Nanobody substitutions against a DUF1540 domain-containing protein

The chemical problem at this site on the DUF1540 domain-containing protein was how to hold a surface made mostly of loops, where aromatic and small aliphatic side chains lay among aspartates, histidines and exposed backbone. A binder had to cover the greasy parts without stranding the polar groups beside them. All structures and binding outcomes here came from computational prediction, and none was measured.

The target sequence was: MQLPMITKCAVDACAYNREKACHAPAITVGDTGAMVAHCDTFHVAPMKGGNPAETGRVGACKVSDCSHNENLTCHAQGITVGFQSNGVDCLTYKARR

The starting nanobody, numbered sequentially along the chain rather than by an antibody scheme, was: AVQLQASGGGFVQPGGSLRLSCAASGFTFDNYVMGWFRQAPGKEREFVSAIFSLGGSTYYADSVKGRFTISRDNSKNTVYLQMNSLRAEDTATYYCAAQELSPYRGSGYLRYDYWGQGTQVTVSS

In the starting model, binder F47, A50, F52, Y59 and L110 gathered around target F83, while binder F52, L54 and L101 covered target V44. Binder S57 and Y59 hydrogen bonded to target D12, and CDR3 paired its backbone with the target's through G108 and L110. Each design below was made from and compared with the best one so far, called the reference, which at first was this nanobody.

For the variant with F52L, Y109F and Y112F, the predicted affinity declined sharply. Binder F52, in CDR2, had rested against target A13, F42, V44 and F83. In CDR3, Y109 had lain against target H38 and N86, and Y112 had grazed N86. The variant could not be placed reliably on the target, so its contacts were unknown. Losing the ring at position 52 was a plausible cause, but the three substitutions were not separated here.

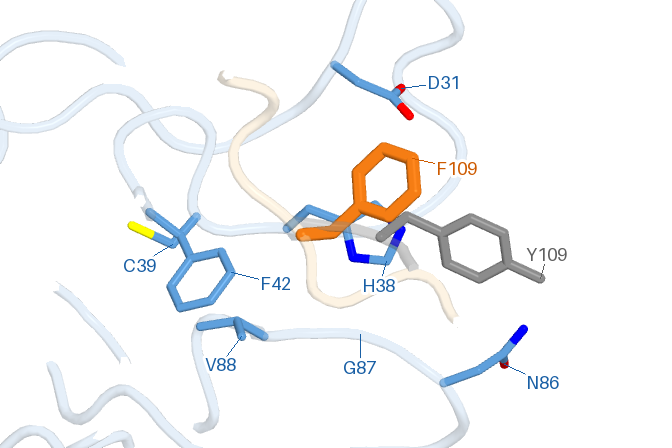
Binder Y109F is shown with the old side chain in gray, the new one in orange and target residues, including H38 and N86, in blue. Only one of the repeated predictions is pictured each time, with dashes for its possible hydrogen bonds; the text goes by what most predictions agree on, which may be fewer bonds.

Carrying V33I in CDR1, the binder formed a predicted interaction that roughly matched that of the reference. Neither valine nor the slightly larger isoleucine kept up any contact with the target, which fitted a neutral result. The starting nanobody remained the reference.

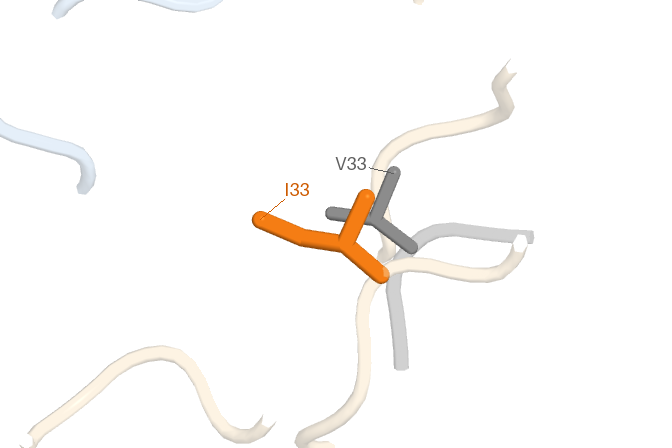
Binder V33I is shown, with no target residue near enough to draw.

After Y112F alone, the predicted affinity for the target was higher. The tyrosine had only brushed target N86, and the phenylalanine, lacking the hydroxyl, made no lasting contact, so the contacts did not explain the gain. The result did suggest that the first design had suffered from its other substitutions. Y112F was carried forward in the new reference.

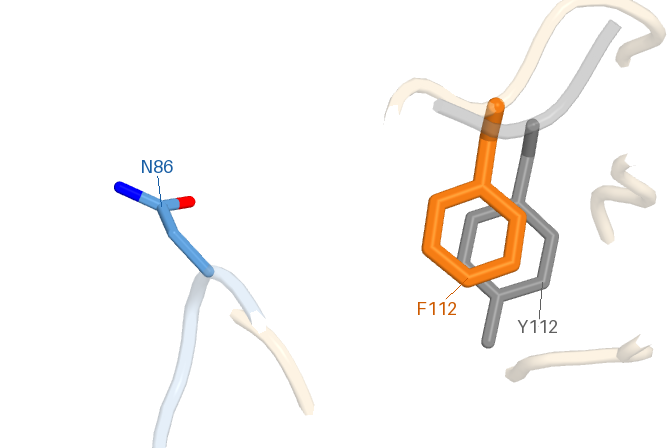
Binder Y112F is shown beside target N86.

For the V33I variant of this new reference, the computed affinity fell steeply. Once again, neither side chain at binder position 33 engaged the target, leaving no visible cause. A substitution that had been neutral beside Y112 was costly beside F112, a warning against assuming that results transfer between backgrounds. It was not kept.

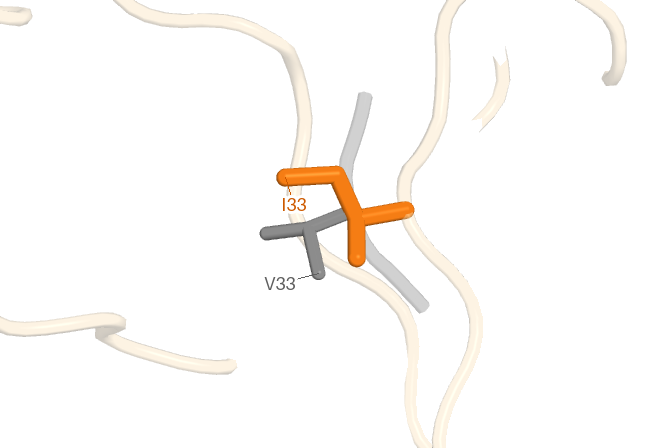
Binder V33I appears alone, since no target residue lies close by.

Carrying L110S, the binder formed a modelled interaction far weaker than that of the reference. This CDR3 leucine had pressed on target F83 and G87 while its backbone hydrogen bonded to that of target N86. The serine variant had no dependable pose and was dropped. Serine could in principle make the same backbone bond, so the missing hydrophobic bulk was the likelier problem.

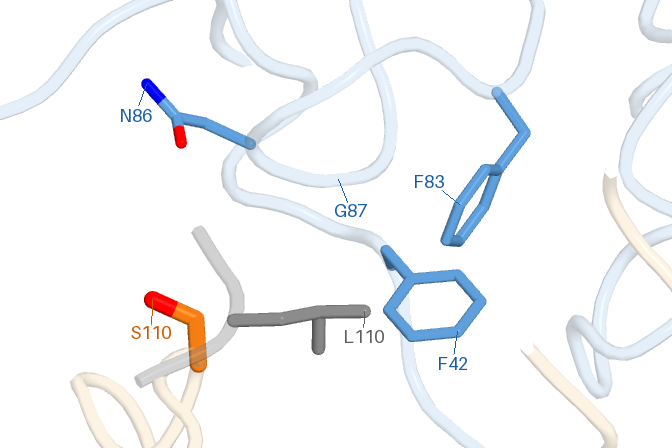
Binder L110S is laid onto the earlier design's pose, near target F42, F83, N86 and G87.

After F29S, V33I and Y109R together, the predicted affinity was higher. In CDR1, position 29 had no settled target contact before or after, while I33 now just reached target F83. Binder R109 kept the tyrosine's contact with target H38 and exchanged N86 for D31, where a positive charge might suit the carboxylate. Binder F112 also settled against target N86. No single substitution could be credited, and all three entered the reference.

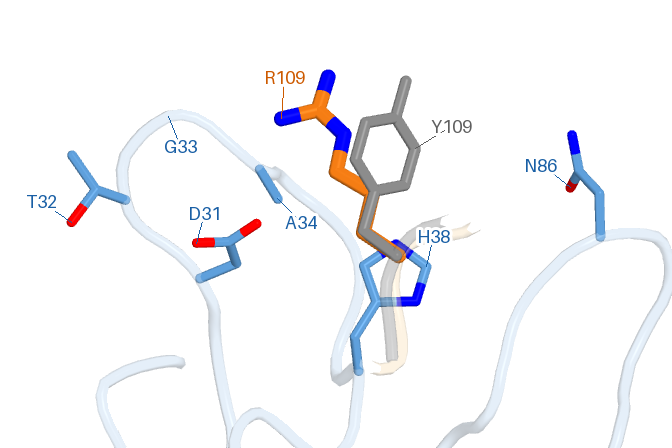
Binder Y109R is shown with target residues including D31, H38 and N86.

For the variant with F52Y, L101I and G108I, the expected affinity dropped greatly. No trustworthy pose emerged, and the reference stood. Binder F52 had occupied the hydrophobic patch around target F42 and F83, L101 had touched target V44, and G108 had bonded to the backbone of target C39 and V88. A hydroxyl in that patch or a branched side chain at the closely paired glycine could each have hurt, as could the altered shape at 101.

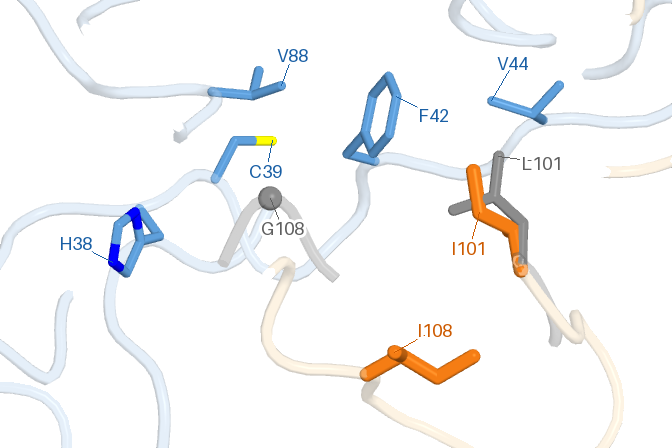
Binder G108I and L101I are laid onto the earlier design's pose, near target C39, F42, V44 and V88.

Carrying F52I alone, the binder was predicted to interact much more weakly than the reference. Of target A13, F42, V44 and F83, the isoleucine retained only A13. The pose shifted, and binder L54 left target V44 and A45 while binder N31 lost its hydrogen bond to the V44 backbone. New contacts, including those from framework F37 and R45 to target S85, evidently did not compensate. This rejected design suggested that position 52 needed the reach and flat face of a ring as well as hydrophobicity.

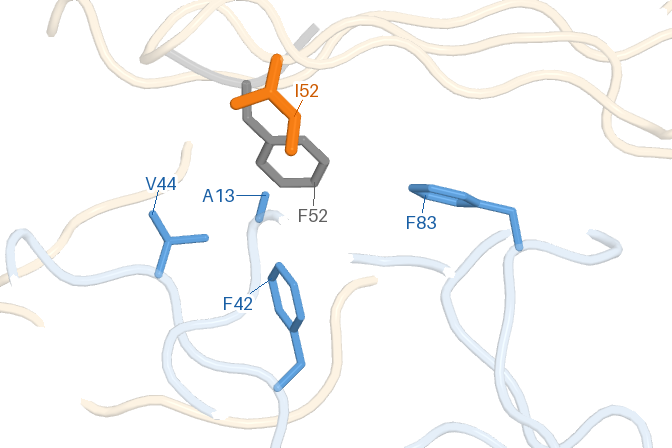
Binder F52I is shown among target A13, F42, V44 and F83.

After the reversion R109Y, the computed affinity was about the same. The tyrosine still lay against target H38 but gave up D31, so the arginine's approach to that aspartate appeared dispensable. The earlier gain therefore probably owed something to the CDR1 substitutions, although their contacts did not show how. The reference kept R109.

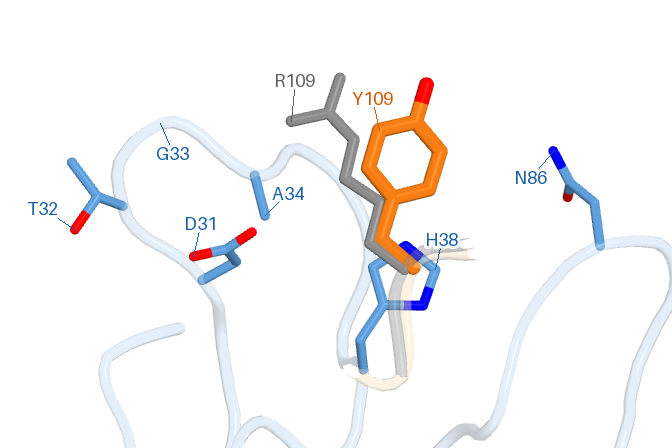
Binder R109Y is shown near target D31, H38 and N86.

For the variant with F52L, P103E and R109Y, the predicted affinity declined heavily. Like isoleucine, binder L52 touched only target A13, and the pose moved, with binder N31 and L54 again releasing target V44. In CDR3, P103 had grazed target H43, whereas E103 skimmed the stretch from H43 to P46, and Y109 held on to target H38. Since R109Y alone had been neutral, suspicion fell on the lost ring, though the glutamate could not be cleared. Nothing was retained.

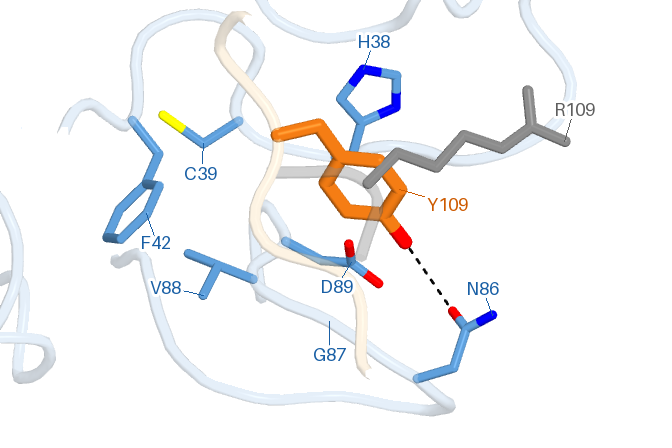
Binder R109Y is shown with target residues including H38, C39, F42 and N86.

Carrying G108N, R109G and L110M, the binder formed a far weaker predicted interaction than the reference. Binder N108 lost the glycine's backbone bonds to target C39 and V88 and only brushed D31 and D40. Binder G109 traded the arginine's packing for a backbone bond to target D40, and M110 lay on target F42 and V88 instead of F83, N86 and G87. In the shifted pose, binder N31, F52 and L54 all came off target V44. The loop seemed to have slipped out of register, and the design was discarded.

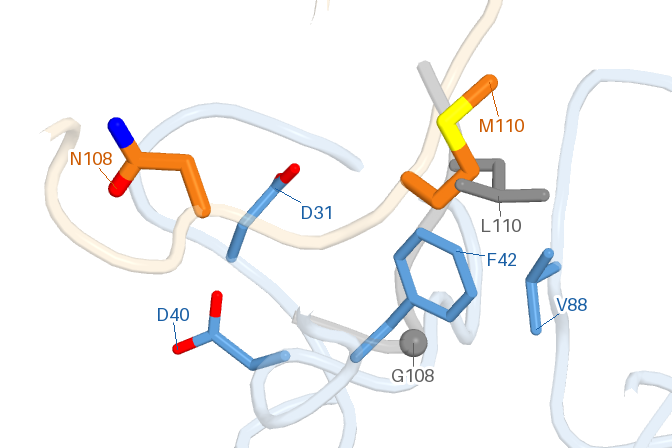
Binder L110M and G108N are shown near target D31, D40, F42 and V88, with the old binder laid onto the new pose.

After L101G, R105Y and S107Y, all in CDR3, the modelled affinity was much lower. Binder L101 had covered target V44, R105 had lightly met target H43, and S107 had paired with the backbone of target F42. The variant found no convincing placement and was not kept. Stripping the leucine or crowding the paired backbone with a ring might have been responsible.

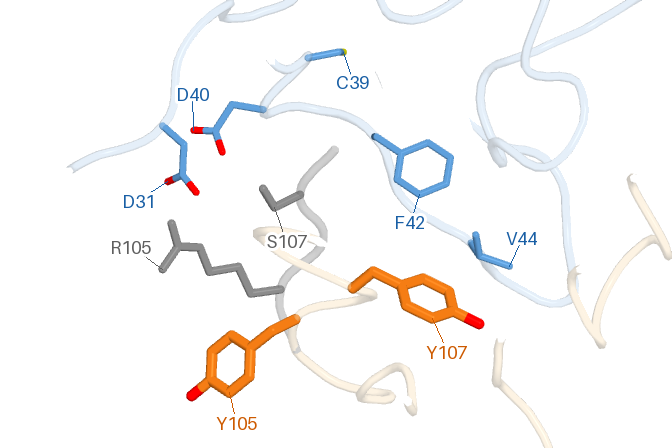
Binder S107Y and R105Y are laid onto the earlier design's pose, near target D31, C39, D40, F42 and V44.

For the variant with L54F, L110I and F112Q, the predicted affinity fell a long way. Binder L54 had lain along target V44, A45 and P46, L110 against target F83, N86 and G87, and F112 against target N86. The new side chains were respectively larger, branched nearer the backbone and more polar, so any of them might have spoiled the fit. Without a reliable pose the cause stayed open, and the reference was unchanged.

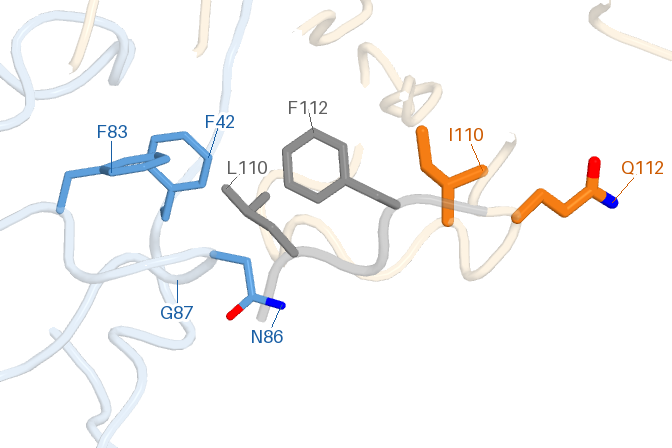
Binder L110I and F112Q are laid onto the earlier design's pose, beside target F42, F83, N86 and G87.

Carrying L110F, the binder formed a computed interaction about equal to that of the reference. The phenylalanine preserved the leucine's packing and its backbone bond to target N86, and also reached target F42 and V88. The site apparently had room for a larger hydrophobic group, but the added contact brought no clear benefit, so L110 stayed.

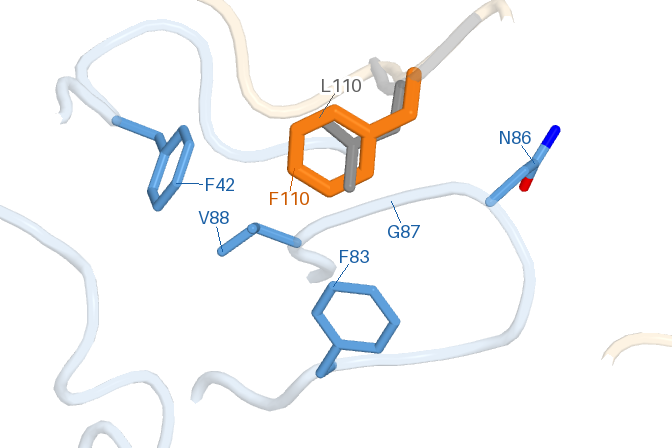
Binder L110F is shown among target F42, F83, N86, G87 and V88.

After R105L, S107W and G108L, the expected affinity was far lower. Binder R105 had been marginal at target H43, but S107 and G108 had bonded to the backbone of target F42, C39 and V88. No credible pose was obtained, and the design was set aside. Bulky side chains may have kept the backbones apart, in line with the earlier designs that altered 107 or 108, although neither position was changed alone.

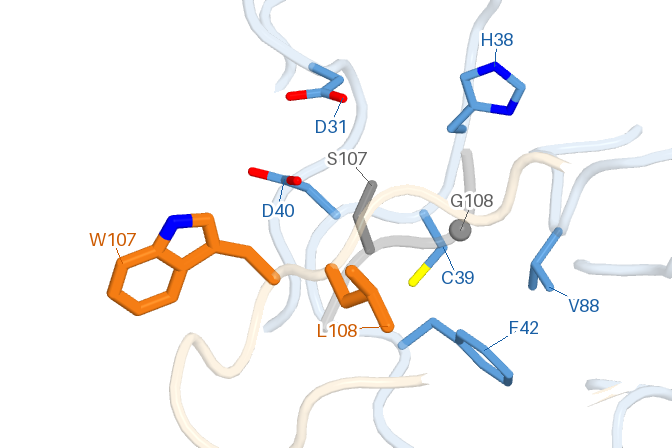
Binder G108L and S107W are laid onto the earlier design's pose, near target residues including C39, F42 and V88.

For the variant with S53W, R105Y and R109Y, the predicted affinity declined markedly. Binder position 53, in CDR2, had no stable target contact with either side chain, Y105 grazed target H43 as arginine had, and Y109 met target H38 and D40 instead of D31 and H38. Yet the pose shifted, taking binder N31, F52 and L54 off target V44. A tryptophan between F52 and L54 might have distorted CDR2, but that was not isolated. The substitutions were not adopted.

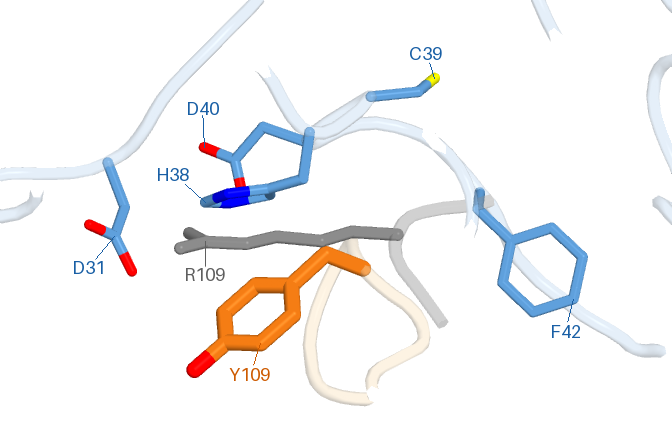
Binder R109Y is shown near target D31, H38 and D40, with the old binder laid onto the new pose.

The best design overall thus carried F29S, V33I, Y109R and Y112F. It was predicted to bind far better than the starting nanobody, with moderate confidence in the modelled interface.

Its sequence was: AVQLQASGGGFVQPGGSLRLSCAASGFTSDNYIMGWFRQAPGKEREFVSAIFSLGGSTYYADSVKGRFTISRDNSKNTVYLQMNSLRAEDTATYYCAAQELSPYRGSGRLRFDYWGQGTQVTVSS

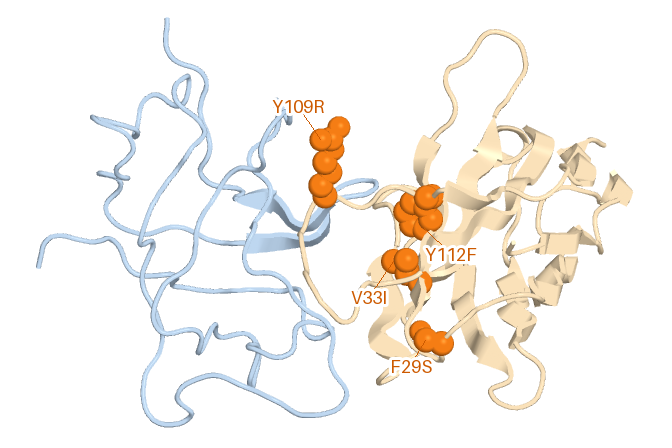
The whole final complex is shown with the target in pale blue, the binder in pale orange and the side chains that differ from the start as orange spheres.

Taken together, the predictions favored a binder that covered both target F83 and target V44. They called for phenylalanine at binder position 52 to bridge those residues, and a sizeable hydrophobic side chain, leucine or phenylalanine, at 110. Binder N31, L54 and L101 held the V44 side, and every shifted pose lost contact there. Binder F47 and Y59 against target F83, and S57 and Y59 at target D12, also carried the interface but were never varied.

In CDR3, the predictions favored keeping small S107 and G108 for backbone pairing, accepted arginine or tyrosine at 109 against target H38, and preferred phenylalanine to tyrosine at 112. The gains came from the margins of the interface and could depend on background. The things to avoid were an aliphatic residue at 52, a small polar one at 110 and, less certainly, added bulk at 107 or 108.